# Nanobody design against a DUF1858 domain-containing protein

Target, a DUF1858 domain-containing protein from Eubacteriales: MKRIDFKRNLKDLVEEYPEIVGIMQRLGFTEIVKPGMLNTVGRVMTIPKGAMLRGFDIEKIKNEFIKNGFEIIE

Starting nanobody, numbered sequentially along the chain: QVQLVETGGGLVQAGGSLRLSCATSGFTFKYYLRGWYRQAPGKERELVASILNDGTTDYADSVKGRFTISRDNAKNTISLEMNSLKPDDTAVYYCNIIDLTRFKPVNWGQGTQVTVSS

The two are predicted to dock like this:
Amino acid sequence: MKRIDFKRNLKDLVEEYPEIVGIMQRLGFTEIVKPGMLNTVGRVMTIPKGAMLRGFDIEKIKNEFIKNGFEIIE
Amino acid sequence: QVQLVETGGGLVQAGGSLRLSCATSGFTFKYYLRGWYRQAPGKERELVASILNDGTTDYADSVKGRFTISRDNAKNTISLEMNSLKPDDTAVYYCNIIDLTRFKPVNWGQGTQVTVSS
């Protein structure tokens, strides 16, 4: 089971699990996963912070990662 | 219209220090990332340090422990304290703001030249 730590910044998570780009895009995080934004904003952004800023349901996000084979660390 | 004015650059010997300042005006972004970038001749512009609305900071590996980003929200400024400067730090330094609703940086200013002599 793949473990994803929601306390880590988004750039580090994408480097470890490149496949999460597609998951993030399906959840509506289309701009931040582009290389230019990932290398800047992604270094200080986390999935929970991004959800809060966008008004996204964090539980829906967690469920999508679980469905894709991740165990979530908070 | 967002205005960015970088100041504080100059010529300094290796091992020296400089403090850059960035005055900003004309923006009303609710969520934004402010940062310092640099561009050396023949290289791409790179992020050096950034600070999020909540105070979270990040630094490029090449400057960690030597550079400190700070903010003064009352004056709408950010600063970059640069210590232990190396010739490789020679570049034009720019500040910028990224609107976190649109994920686009504002237009770049002219920057401030930092030259570190050996």

All structures and binding outcomes here are computational estimates, and none has been measured.

## The CDR3 loop

Trial 1 makes T101I in the binder, which is expected to raise affinity. T101 has no steady contact, while isoleucine just reaches target L53 and R54, perhaps adding some hydrophobic cover. Binder T56 loses its hydrogen bond to target K49, and binder F103 its contact with target I32. I101 is carried forward.

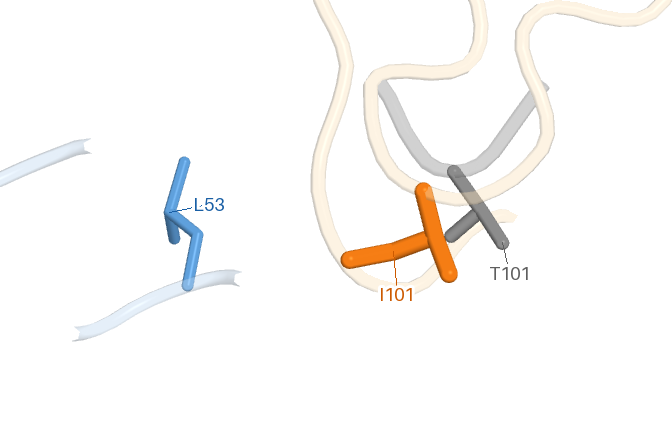
T101I near target L53, with the old side chain gray, the new one orange and target residues blue. The close-ups each come from a single predicted structure, whose polar contacts are dashed; some don't hold up in repeat predictions, and the text doesn't count them.

Trial 2 tests P105R, and the predicted result is a gain over the parent. Proline makes no lasting contact, and arginine only grazes target T40. Binder F103 regains target I32, so the benefit may be indirect, through how CDR3 sits. R105 stays.

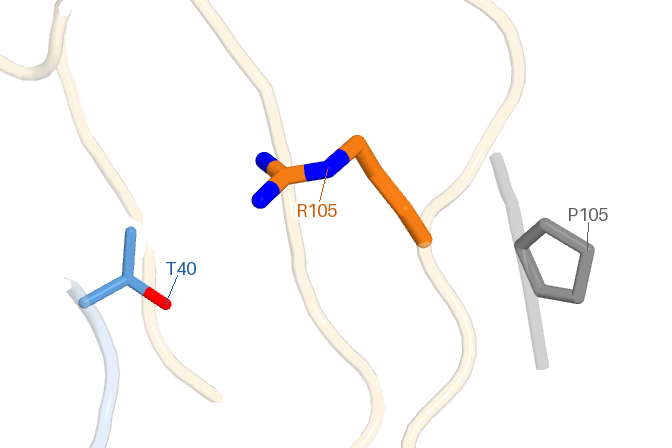
P105R near target T40, with the old binder laid onto the new pose.

In trial 3, F103M is predicted to perform on par with the parent. Flexible methionine keeps the ring's contacts with target E31, I32 and M37 and adds V41. Binder Y37 also picks up target T40, and binder D58 target V44. The extra contacts bring no clear benefit, and F103 remains.

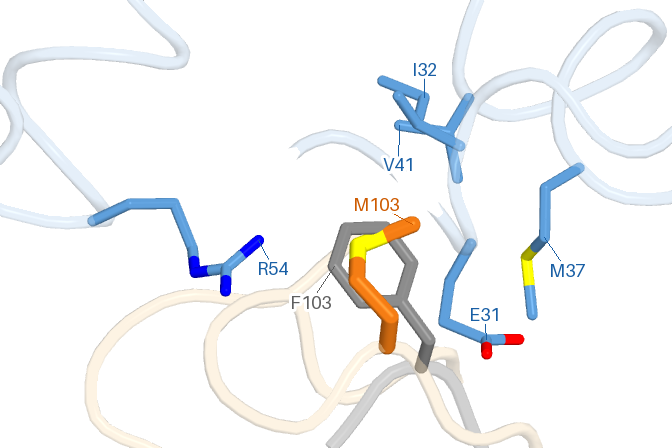
F103M with target E31, I32, M37, V41 and R54.

## CDR2 and CDR3 around target V44 and M37

Trial 4 makes L52M+F103M, which is expected to raise affinity. Binder M52 lies against target V44 and K49 as leucine did, M103 again adds target V41, and binder D58 gains target V44. Since F103M alone was neutral, the gain probably depends on L52M, whose unbranched chain may fit that surface better. Both changes join the parent.

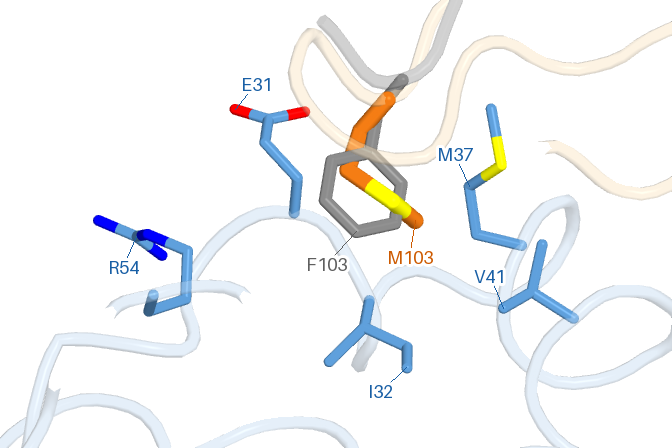
F103M, one of the two changes, with target E31, I32, M37, V41 and R54.

Trial 5 tests S50Y+T56V, and the prediction is a large loss. Binder position 50 trades a light touch on target V44 for one on T40, and position 56 comes off V44. Binder M52 and D58 also stop packing against target K49 and R43, respectively. A bulky tyrosine may displace CDR2, but the two changes cannot be separated, and both are dropped.

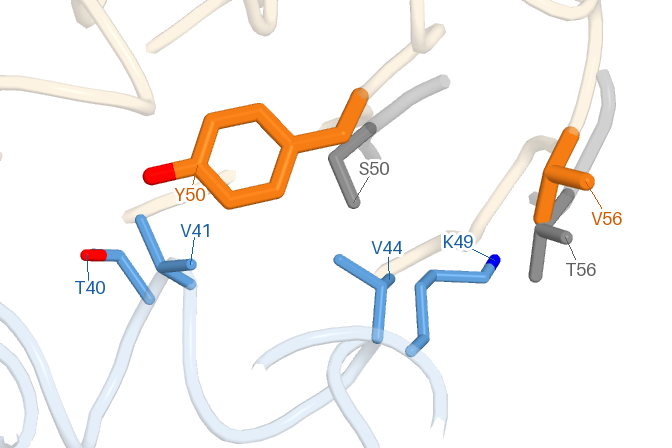
S50Y+T56V with target T40, V41, V44 and K49.

In trial 6, the CDR3 variant R105Y is predicted to perform worse than the parent. Arginine only brushes target M37 and T40, whereas tyrosine rests firmly on M37. The contacts do not explain the loss, and R105 stays.

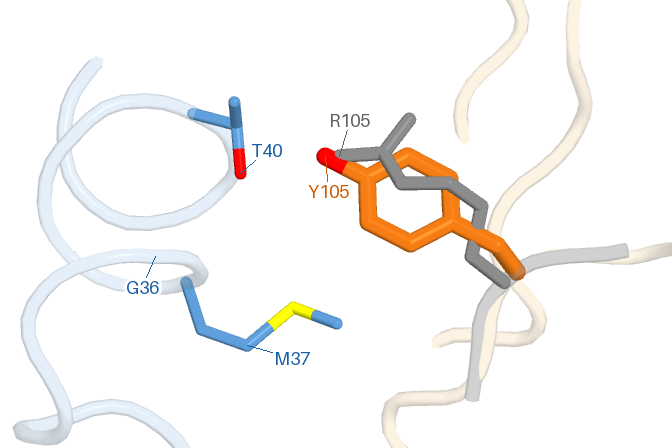
R105Y with target G36, M37 and T40.

Trial 7 makes S50A in CDR2, which is expected to lower affinity. Serine's faint contact with target V44 disappears along with its hydroxyl. That group may help fill the gap or steady the loop, and the parent keeps it.

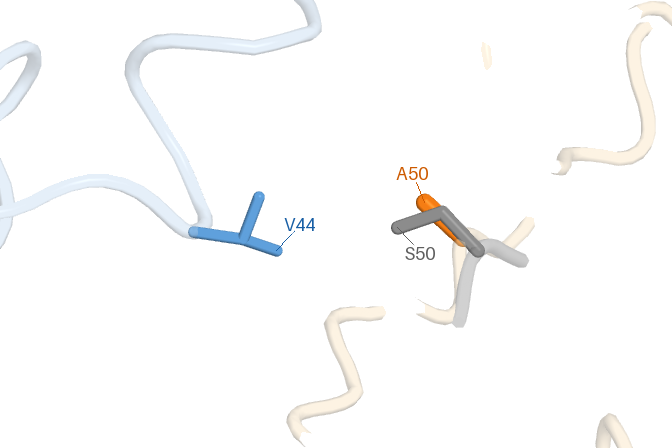
S50A beside target V44.

## CDR1 and its neighbors around target V41 and L53

Trial 8 tests L33I in CDR1, and the computed result is a loss. Leucine sits against target T40 and V41, while isoleucine only skims V41 and V44, and binder M52 loses target K49. The two side chains are equally large and hydrophobic, so shape probably matters: isoleucine branches closer to the backbone. L33 stays.

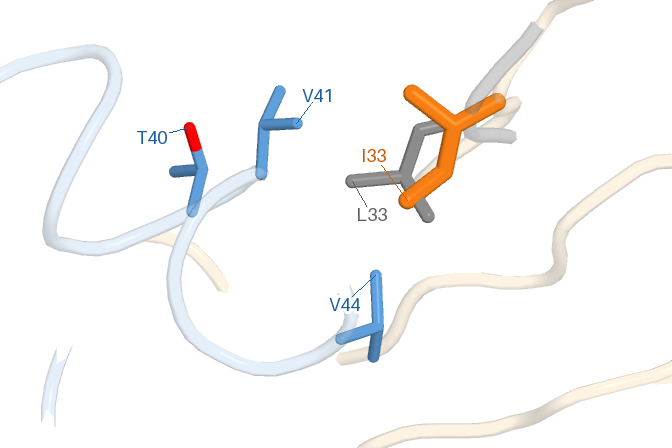
L33I with target T40, V41 and V44.

In trial 9, L33T+M52L is predicted to perform far worse than the parent. The shorter, more polar T33 keeps only a trace of contact with target V41, and binder L52 holds target K49 but loses V44. Hydrophobic packing thins at two places, so neither change can take the blame alone. Both are discarded.

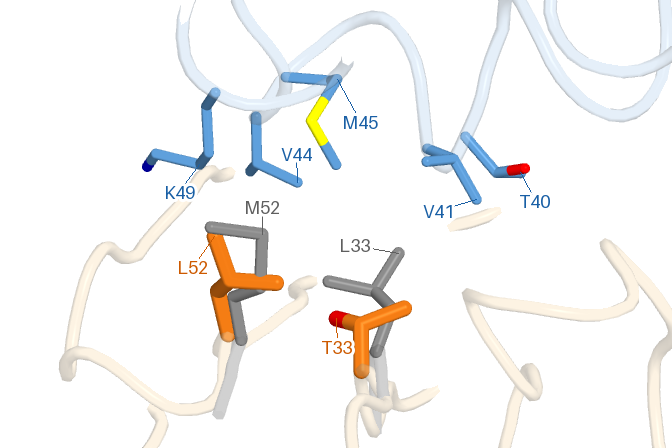
L33T+M52L with target T40, V41, V44, M45 and K49.

Trial 10 restores the original CDR3 proline with R105P, which is expected to lower affinity. Arginine's light contacts with target M37 and T40 shrink to M37 alone. This agrees with trial 2, though such slight contacts say little about why. R105 remains.

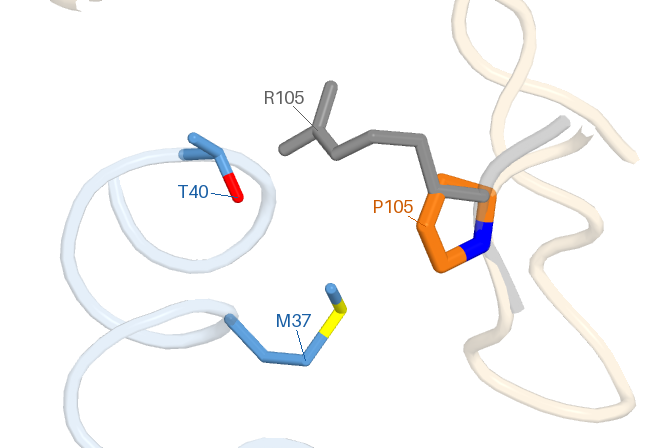
R105P with target M37 and T40.

Trial 11 tests L100V in CDR3, and the prediction is parity with the parent. The shorter valine keeps target V41 and gives up target L53, suggesting that this position's reach to L53 is dispensable. With no gain, L100 stays.

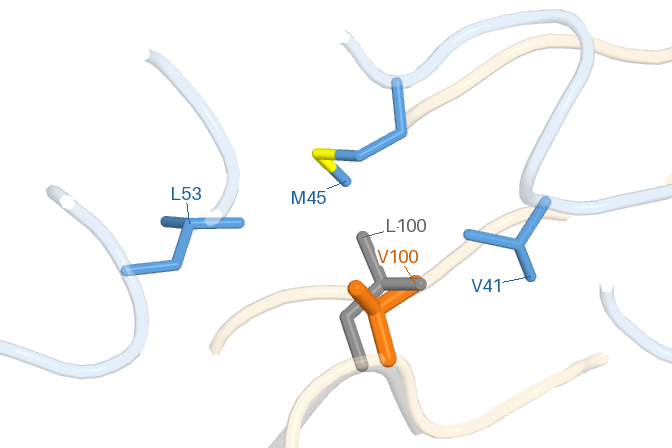
L100V with target V41, M45 and L53.

In trial 12, R105S is predicted to perform worse than the parent. Serine loses arginine's light touch on target M37 and T40 and is not kept. Arginine now outperforms proline, tyrosine and serine, so its length or charge may help in a way the contacts do not show.

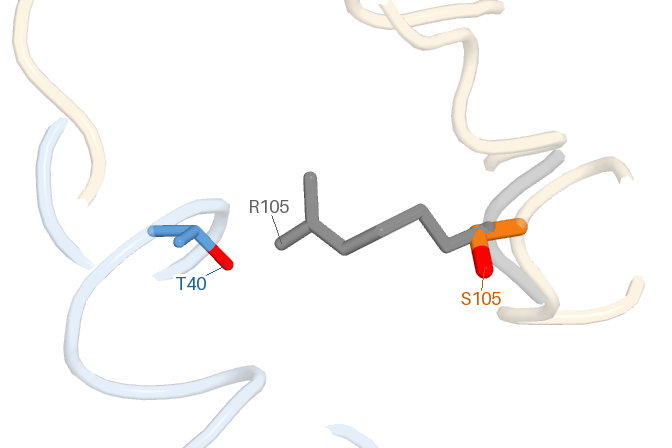
R105S near target T40.

Trial 13 makes Y31E in CDR1, which is expected to leave affinity intact. Glutamate rests on target L53 as tyrosine did, presumably through its methylene groups, so a ring seems unnecessary. Binder M52 loses target K49 and binder T56 loses target V44, at no clear cost. The parent keeps Y31.

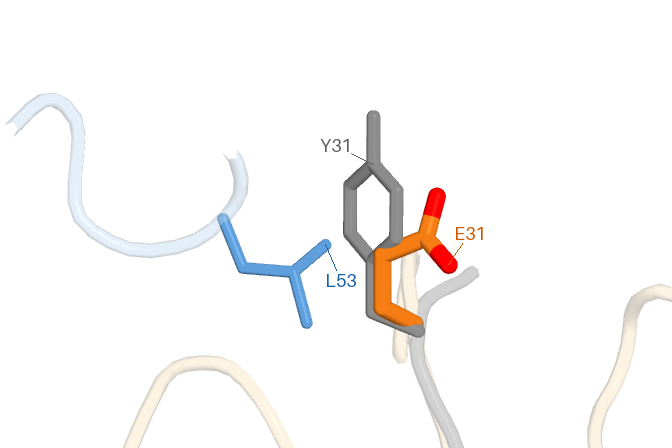
Y31E beside target L53.

Trial 14 tests L33P, and the prediction is a large loss. Leucine covers target T40 and V41, but the proline variant cannot be placed reliably on the target, so its contacts are unknown. Proline lacks both leucine's reach and a backbone NH, and may distort the base of CDR1. L33 stays.

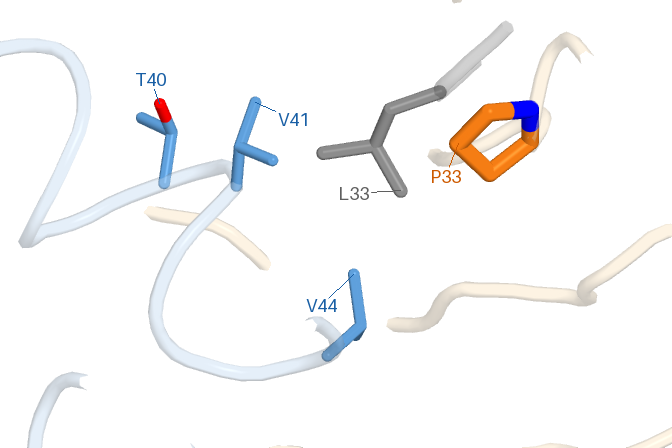
L33P with target T40, V41 and V44.

## CDR2 and CDR3 near target K49 and M37

In trial 15, the CDR2 variant T57I is predicted to perform on par with the parent. Neither side chain makes steady contact with the target, so the added hydrophobic surface probably has nothing to cover. T57 remains.

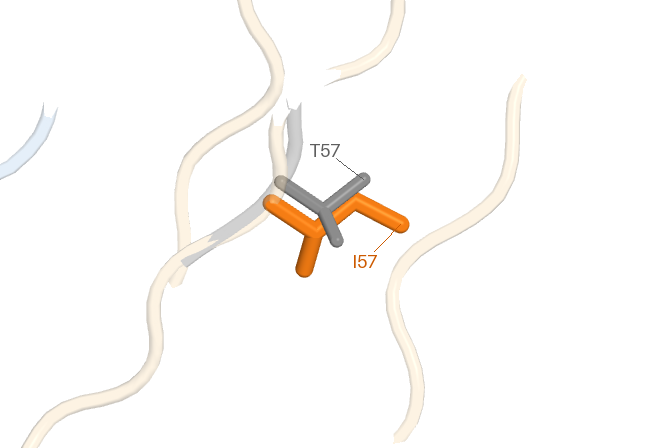
T57I, with no target residue close enough to draw.

Trial 16 makes N53D in CDR2, which is expected to raise affinity. Asparagine has no stable contact, while the similarly sized aspartate forms a salt bridge with target K49, already a partner of binder D54. A second negative charge beside that lysine is the likely reason. D53 is carried forward.

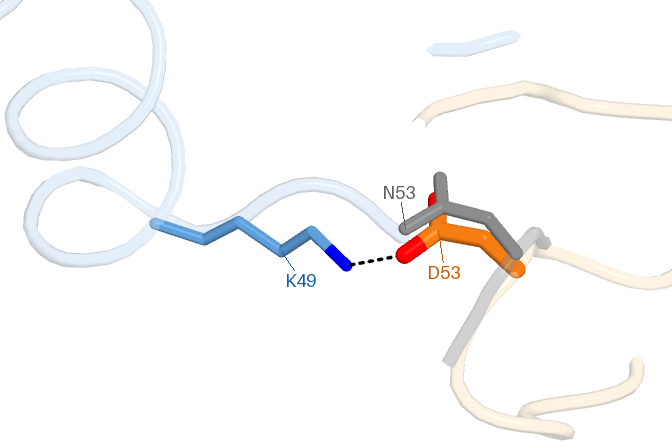
N53D beside target K49.

Trial 17 tests K104R in CDR3, and the computed result is parity. Both side chains are long and positive and only graze target M37, so the interface changes little. K104 stays.

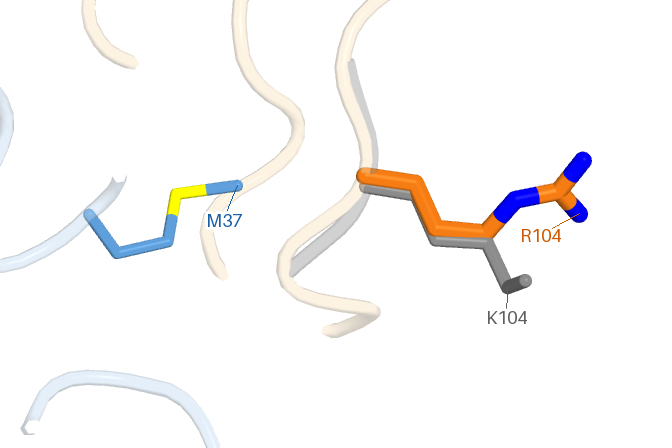
K104R near target M37.

In trial 18, the reversion M103F is predicted to perform on par with the parent. Phenylalanine keeps target E31, I32 and M37 but loses V41, and binder L100 loses target M45. As in trial 3, either hydrophobic side chain seems to serve, and M103 is retained.

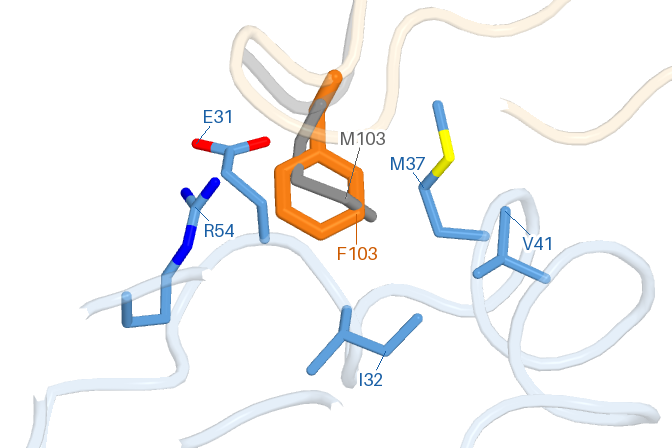
M103F with target E31, I32, M37, V41 and R54.

## The whole interface

The best design carries L52M+N53D+T101I+F103M+P105R. It is predicted to bind far better than the starting nanobody, with a confidently modelled interface.

Final sequence: QVQLVETGGGLVQAGGSLRLSCATSGFTFKYYLRGWYRQAPGKERELVASIMDDGTTDYADSVKGRFTISRDNAKNTISLEMNSLKPDDTAVYYCNIIDLIRMKRVNWGQGTQVTVSS

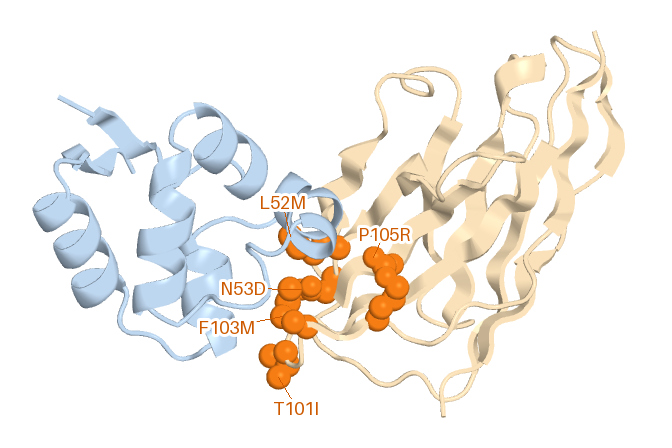
The final complex, with the target pale blue, the binder pale orange and side chains that differ from the start as orange spheres.

The predictions favor close, largely hydrophobic packing over the target's helical face at M37, T40, V41 and V44. Binder L33 covers target T40 and V41, and leucine beats every replacement tried. Binder M52 and T56 cover target V44, with methionine the apparent preference at 52 and serine at nearby 50. In CDR3, binder I98 and M103 lie over target M37 and V41, and phenylalanine serves equally at 103. Binder I101 is preferred to threonine and ends up against target L53, while the backbone at binder positions 100 and 101 hydrogen-bonds to target R54.

Around that patch, the models favor acidic partners for the target's basic residues. Binder D53 and D54 pair with target K49, and binder D58 with target R43, which also hydrogen-bonds to the backbone of binder Y59. Of these, only position 53 was varied. Arginine is favored at binder 105 for unclear reasons, while binder positions 31, 57, 100 and 104 tolerate the one alternative tried at each.

The predictions argue against isoleucine or proline at binder 33, alanine at 50, and proline, tyrosine or serine at 105, and strongly against the pairs S50Y+T56V and L33T+M52L. They also caution against adding contacts for their own sake, since F103M and R105Y both add packing without a predicted gain.